# Designing a nanobody against a HicB family protein

A tryptophan, with its broad ring and hydrogen-bonding nitrogen, sits on a strand of the target, a HicB family protein from Thermodesulfobacteriota. The site around it combines strands, helices and loops.

Target sequence: METYYAGFIPCEGSVSVIFPDVPGCATWGETMEHAFAMAVDALAGHLEVLADDNDPIPQPSTYEVAWEKLRAESAALDFGPLPEGTVVHPVPAPDLDMRTKQVSVSFSKYKLDMIDRKAKAAGMTRSGFLAAAASVYEGQV

Starting nanobody: QVQLVESGGGLVQVGGSLRLSCVVSGSITTFASLGWYRQAPGKRREMVADIESNGRKYYAGSVKGRFTISRDNAKKTSYLQMNNVKPEDTGVYYCRLQYFPVYWGQGTQVTVSS

Co-folded model of the target and the binder:
Amino acid sequence: METYYAGFIPCEGSVSVIFPDVPGCATWGETMEHAFAMAVDALAGHLEVLADDNDPIPQPSTYEVAWEKLRAESAALDFGPLPEGTVVHPVPAPDLDMRTKQVSVSFSKYKLDMIDRKAKAAGMTRSGFLAAAASVYEGQV
Amino acid sequence: QVQLVESGGGLVQVGGSLRLSCVVSGSITTFASLGWYRQAPGKRREMVADIESNGRKYYAGSVKGRFTISRDNAKKTSYLQMNNVKPEDTGVYYCRLQYFPVYWGQGTQVTVSS
Repeated sequence: METYYAGFIPCEGSVSVIFPDVPGCATWGETMEHAFAMAVDALAGHLEVLADDNDPIPQPSTYEVAWEKLRAESAALDFGPLPEGTVVHPVPAPDLDMRTKQVSVSFSKYKLDMIDRKAKAAGMTRSGFLAAAASVYEGQV
Repeated sequence: QVQLVESGGGLVQVGGSLRLSCVVSGSITTFASLGWYRQAPGKRREMVADIESNGRKYYAGSVKGRFTISRDNAKKTSYLQMNNVKPEDTGVYYCRLQYFPVYWGQGTQVTVSS
């Protein structure tokens, strides 16, 4: 399991989360605990999108390099010193095994025909459509 | 050095539509969220909609189904599409950027008239 260091930066009534090694990946939470949960989710989602698009997966750096990058970005934006209470903490990333695995699933003919029609209309393979649909499924409670 | 500039506010009739824009200027390349808050006279500022860097969207219950938030990362712009507006949507709409500090725009007035 890979980990990426994130900066957890106190703000007014919130905690901003920045991933120095993953450009464009940021989130926030109302408390440190909430921000960490959001960080795990944001990192997973960002890396999954990169993998799905066949974009390079950035390599995590060390604690010291992550701090250096965070301070450099703050300086480049002219924010001044990082706020007191800023921490850099490891965040677990999912195992992104990109190799295709063959699996078997069963559907009624009616459901499979529906799936294939929707996949074709979207310009996707059956597998691609099912993966995309699962990614947006929220469930009903 | 980071500034938020709202535009698109104004007078709109009940049931009408309006689109607000918020442009982020400066050298910032990443931010946690870029959202919209509003304040009616005599009321607290409330969240209307928010969109995170990963594209996840949040809406206040009072606007869900009527308003749509979106962003254009290349233009560093957030949009709030306001449809089927109601008198209670009247207020000053503020853009909010969550990053190191929280940044606020100066606000744009939306007035819903009957």

Every structure and binding outcome here is computed, not measured. Numbering runs sequentially along each chain, not by an antibody scheme. Target residues are labelled as such; all others are the nanobody's. Each variant is built on, and compared with, the best design so far, called the incumbent.

## 1. Positions 33 and 99

Q: What do S33->G in CDR1 and Y99->W in CDR3 do together?

A: Predicted binding is weaker. S33 only grazes target W28, while Y99 packs against target I18, L77 and F79 and hydrogen-bonds to target E73 and, through its backbone, target S16. The variant has no reliable placement. Tryptophan may be too bulky, or glycine may loosen CDR1.

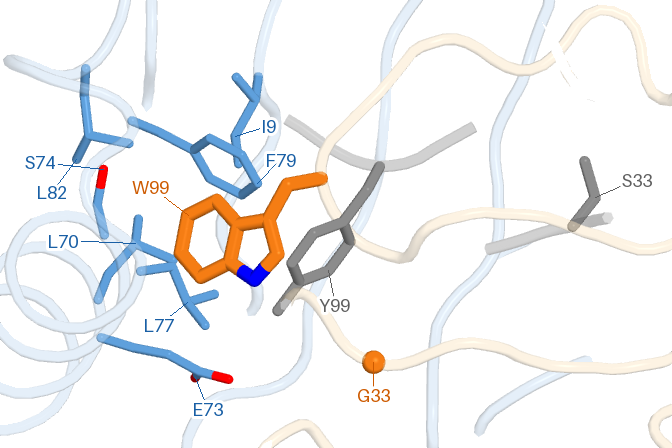
Y99->W and S33->G near target E73, L77 and F79, with old side chains gray, new ones orange and target residues blue. Throughout, dashed lines are the polar contacts of just the one model drawn; the text follows the consensus of the predictions, so the two can differ.

## 2. Positions 53 and 96

Q: How does S53->Y in CDR2 fare with R96->E in CDR3?

A: The pair is predicted to be deleterious. S53 hydrogen-bonds to the backbone of target A26, and R96 brushes target S14 and W28. After the substitutions the binding mode is uncertain, and either the added ring or the charge reversal could be responsible.

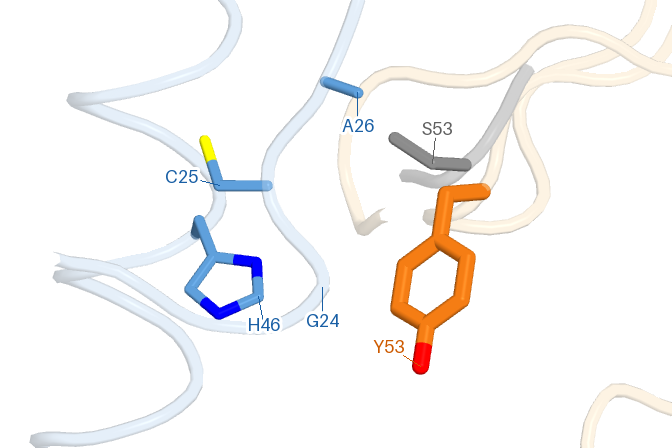
S53->Y overlaid on the earlier design's pose, near target G24, A26 and H46.

## 3. Position 99

Q: What happens with Y99->L alone?

A: This is a poorer predicted binder, with no dependable docking. Leucine is hydrophobic, but it probably cannot fill the space among target I18, L77 and F79 as a flat ring does.

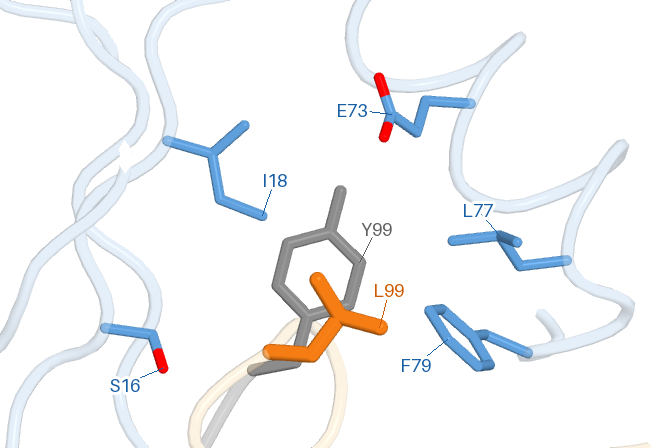
Y99->L near target I18, E73, L77 and F79.

## 4. Positions 50 and 54

Q: What comes of D50->Y and N54->L, both in CDR2?

A: They are predicted to be neutral, so the incumbent stays. D50 and N54 scarcely reach target W28 and A42, respectively. Y50 now packs against target W28, and L54 against target G45 and H46, yet the extra contact brings no predicted advantage.

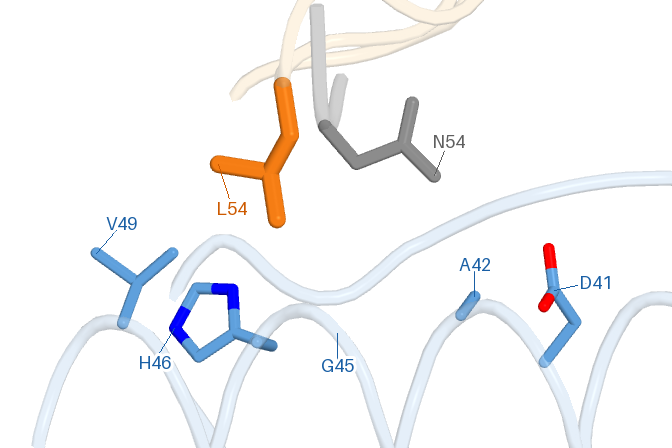
N54->L near target A42, G45 and H46.

## 5. Positions 98 and 99

Q: What if Q98->S accompanies Y99->L in CDR3?

A: The predicted effect is negative. Q98 hydrogen-bonds to target S14 and S16 and lies against target W28, a reach serine probably lacks. No clear arrangement emerges, but Y99->L is already a predicted loss alone, so serine's share is unknown.

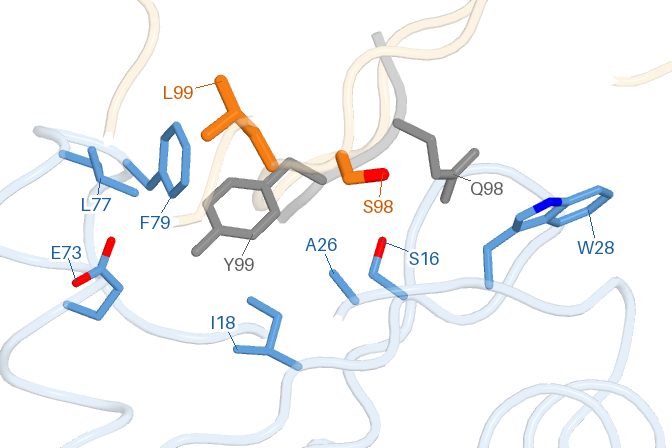
Y99->L and Q98->S near target S16, I18 and W28.

## 6. Position 103

Q: How does Y103->L, at the end of CDR3, compare?

A: It gives a predicted gain and becomes the incumbent. Both tyrosine and leucine pack against target F79, so the contacts do not explain the difference. A compact aliphatic side chain may simply sit more comfortably against that ring.

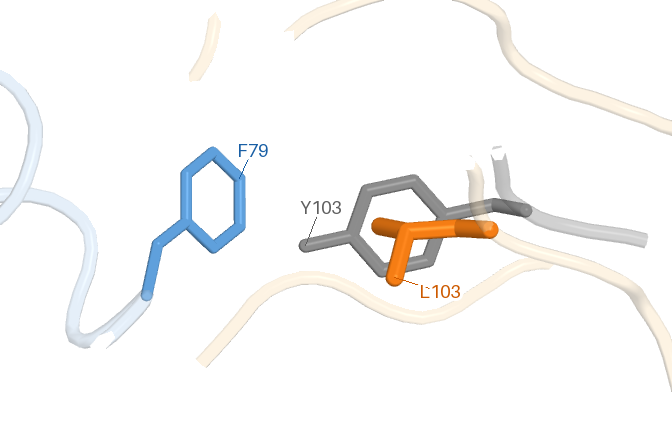
Y103->L beside target F79.

## 7. Position 98

Q: What does Q98->L do?

A: Predicted binding is much weaker, and the complex cannot be modelled with confidence. Leucine is close to glutamine in size but has no amide, which suggests that the hydrogen bonds to target S14 and S16 matter.

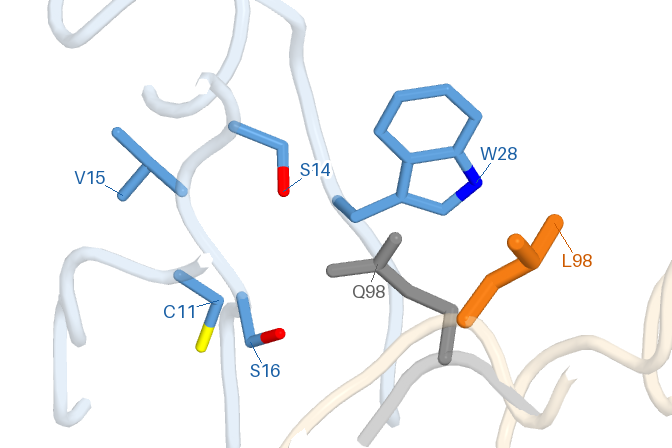
Q98->L overlaid on the earlier design's pose, near target S14, S16 and W28.

## 8. Positions 27 and 96

Q: What follows from S27->Y in CDR1 with R96->I?

A: The result is a large predicted loss, without a settled binding mode. S27 only skims target A76 and L77, and R96 target S14, so these contacts explain little. R96 might support the shape of CDR3, but it is never changed alone.

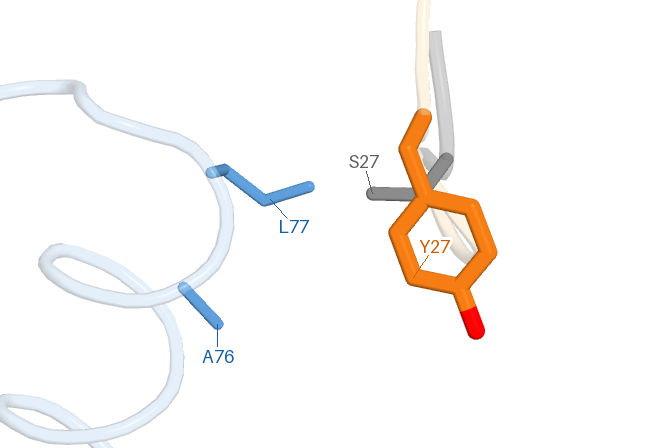
S27->Y overlaid on the earlier design's pose, near target A76 and L77.

## 9. Positions 32 and 98

Q: How does A32->Q in CDR1 combine with Q98->L?

A: The combination is predicted to be strongly deleterious. A32 nestles against target A26, T27 and W28, where glutamine might be crowded. The variant's placement is unresolved, but Q98->L alone could account for that.

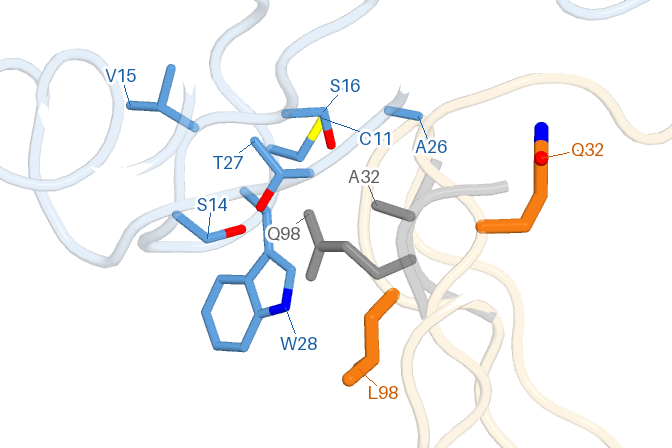
Q98->L and A32->Q overlaid on the earlier design's pose, near target S14, S16, A26 and W28.

## 10. Position 98

Q: What about Q98->F?

A: It is a far poorer predicted binder, lacking a credible docked structure. A phenyl ring could in principle stack on target W28, but like leucine it offers no hydrogen bonds to target S14 and S16.

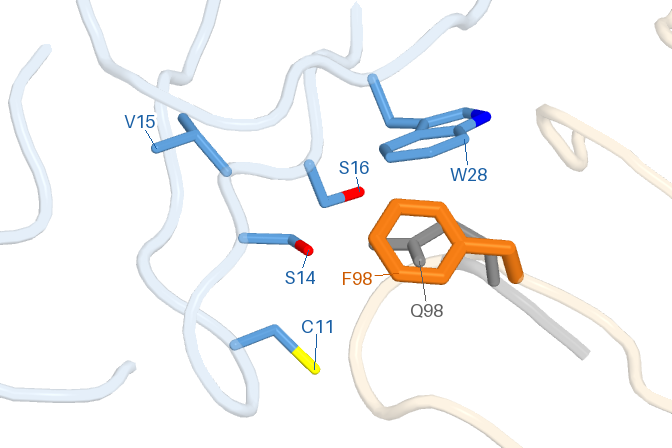
Q98->F near target S14, S16 and W28.

## 11. Positions 28 and 98

Q: What happens when I28->V in CDR1 joins Q98->F?

A: The predicted effect is strongly negative, and the docking is uncertain. I28 rests on target L77 and F79, and valine is one carbon smaller. Any effect of that trimming is masked by Q98->F.

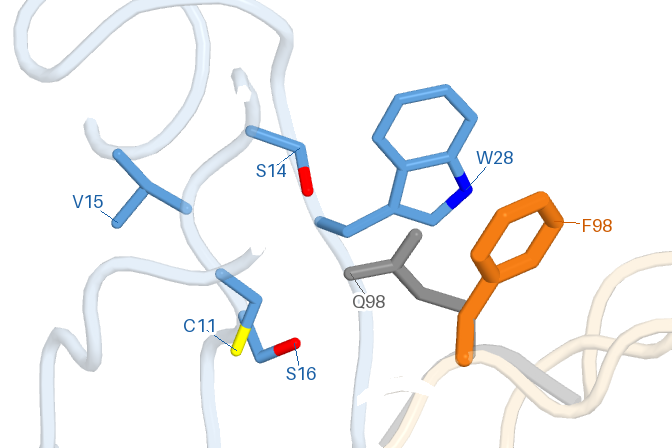
Q98->F overlaid on the earlier design's pose, near target S14, S16 and W28.

## 12. Positions 30 and 101

Q: What do T30->Y in CDR1 and P101->R in CDR3 yield?

A: Predicted binding is much stronger, and both enter the incumbent. T30 touches target G24, whereas Y30 also covers target P23. P101 packs against target F79; R101 keeps that contact, adds target P83 and hydrogen-bonds to the backbone of target F79 and P81. Arginine's long donor side chain plausibly suits this loop's carbonyls, though neither substitution is isolated.

Elsewhere, F100 gains contact with target L77, while I28 leaves target F79 and A32 leaves target W28.

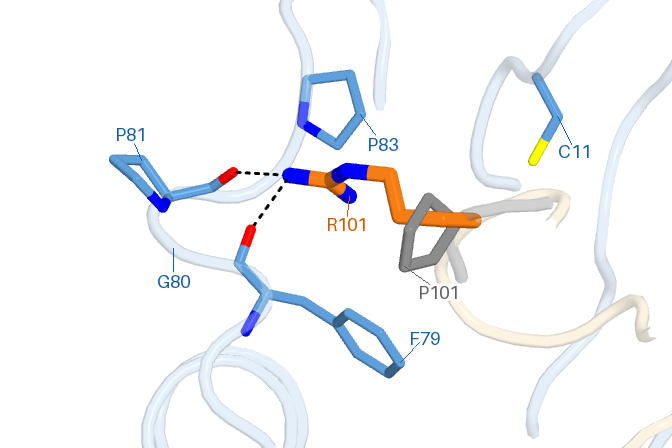
P101->R near target F79, P81 and P83.

## 13. Position 58

Q: What is the effect of Y58->L in CDR2?

A: It is predicted to be neutral and is not kept. Neither residue makes lasting contact with the target, which probably explains the indifference.

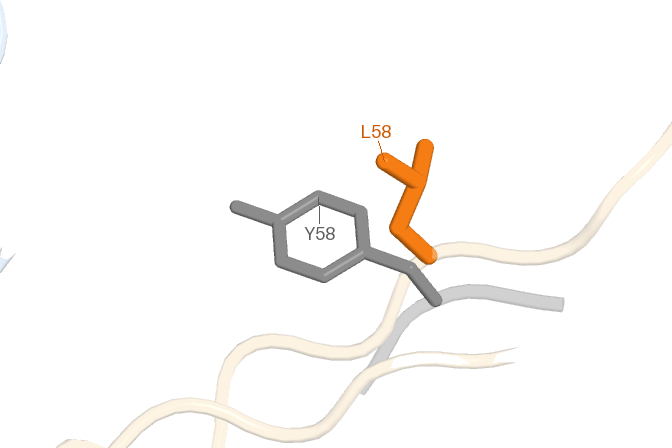
Y58->L, with no target residue close enough to draw.

## 14. Position 99

Q: How does Y99->F fare?

A: Predicted binding is about the same, and the incumbent stands. F99 keeps the backbone bond to target S16 and the packing on target I18 and L77, trading target A26 and E73 for target F79. Y30 takes over the hydrogen bond to target E73 and reaches target A26, while A32 regains target W28. The hydroxyl at 99 thus seems dispensable, at least with Y30 present.

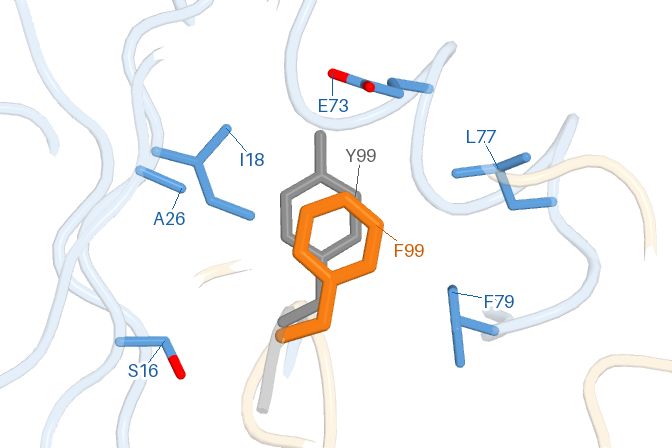
Y99->F near target I18, E73, L77 and F79.

## 15. Position 98

Q: What does Q98->N change?

A: It brings a predicted loss. N98 still hydrogen-bonds to target S14 and S16 and packs against target W28, but the backbone bond to target S16 passes from Y99 to F100. The shorter side chain may pull CDR3 out of register, implying that length matters as well as the amide.

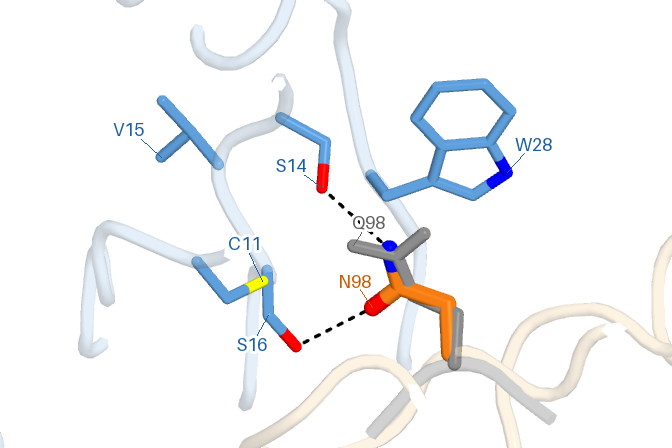
Q98->N near target S14, S16 and W28.

## 16. Positions 53 and 99

Q: What results from pairing S53->F with Y99->F?

A: The pair is predicted to be beneficial and becomes the incumbent. F53 gives up serine's bond to the backbone of target A26 and only grazes target G24. F99 sits as in variant 14, Y30 bonds to target E73 and packs against it and target A26, and F100 loses target L77. Since Y99->F alone is predicted to be neutral, the gain points to S53->F in this setting, although its contacts do not show why.

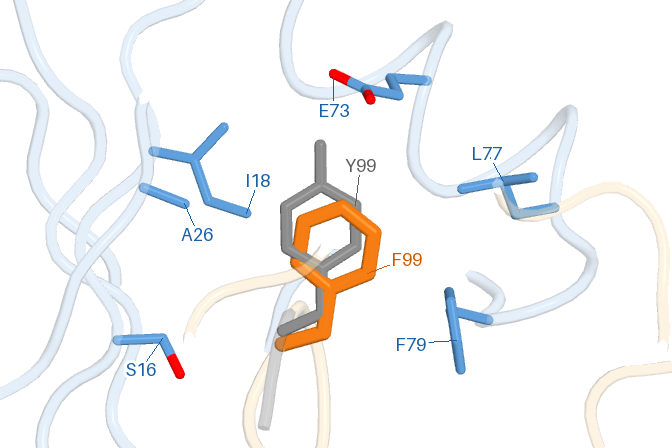
Y99->F near target S16, I18, L77 and F79.

## 17. Positions 30 and 98

Q: How do Y30->L and Q98->K perform together?

A: Predicted binding is far weaker, with no trustworthy model of the complex. Leucine cannot reproduce the Y30 hydrogen bond to target E73, and lysine puts a charge where the Q98 amide meets target S14 and S16. Either could contribute.

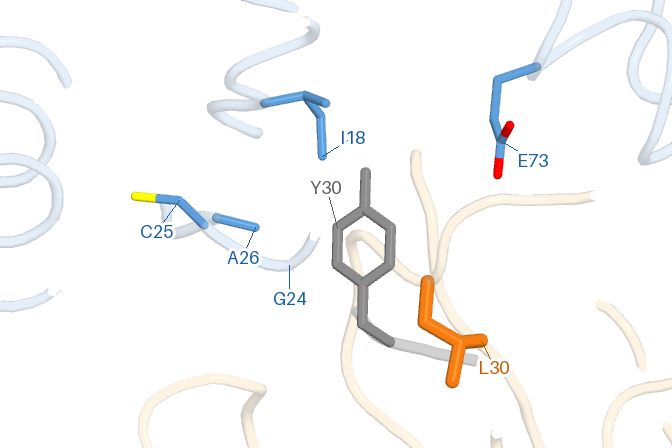
Y30->L near target G24, A26 and E73.

## The resulting design

Variant 16 is the overall best, carrying T30->Y, S53->F, Y99->F, P101->R and Y103->L. It is a far better predicted binder than the start, with a confidently modelled interface.

Final sequence: QVQLVESGGGLVQVGGSLRLSCVVSGSITYFASLGWYRQAPGKRREMVADIEFNGRKYYAGSVKGRFTISRDNAKKTSYLQMNNVKPEDTGVYYCRLQFFRVLWGQGTQVTVSS

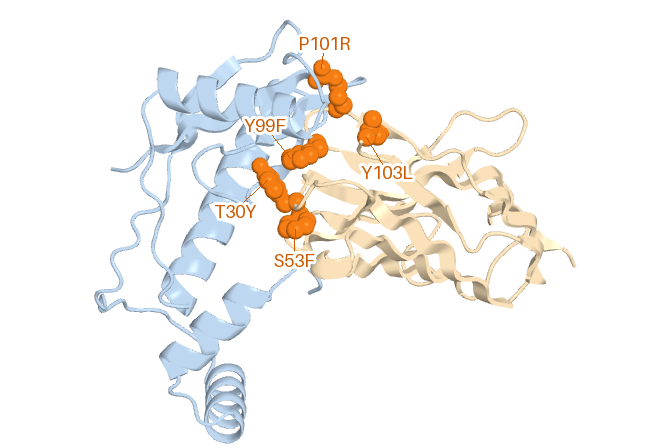
The final complex, with the target pale blue, the nanobody pale orange and side chains that differ from the start as orange spheres.

## What this target wants

The predictions favor an interface centred on CDR3. Glutamine at 98 bridges target S14 and S16 beside target W28, and phenylalanine or tyrosine at 99 packs against target I18 and L77. F100, never varied, fills a largely hydrophobic patch including target I9, L70, F79 and L82. Leucine is preferred to tyrosine at 103, against target F79.

They also favor Y30 and R101 as a pair, reaching target E73 and the backbone around target P81, and F53 alongside F99. In the final model, polar contacts complete the site: S33 and D50 with target W28, E52 with target T27, W104 with target E12, and an R56 salt bridge with target D41.

The predictions argue against replacing Q98, even with asparagine, and against leucine at 99. Changes to R96 warrant caution, though that evidence comes only from paired substitutions.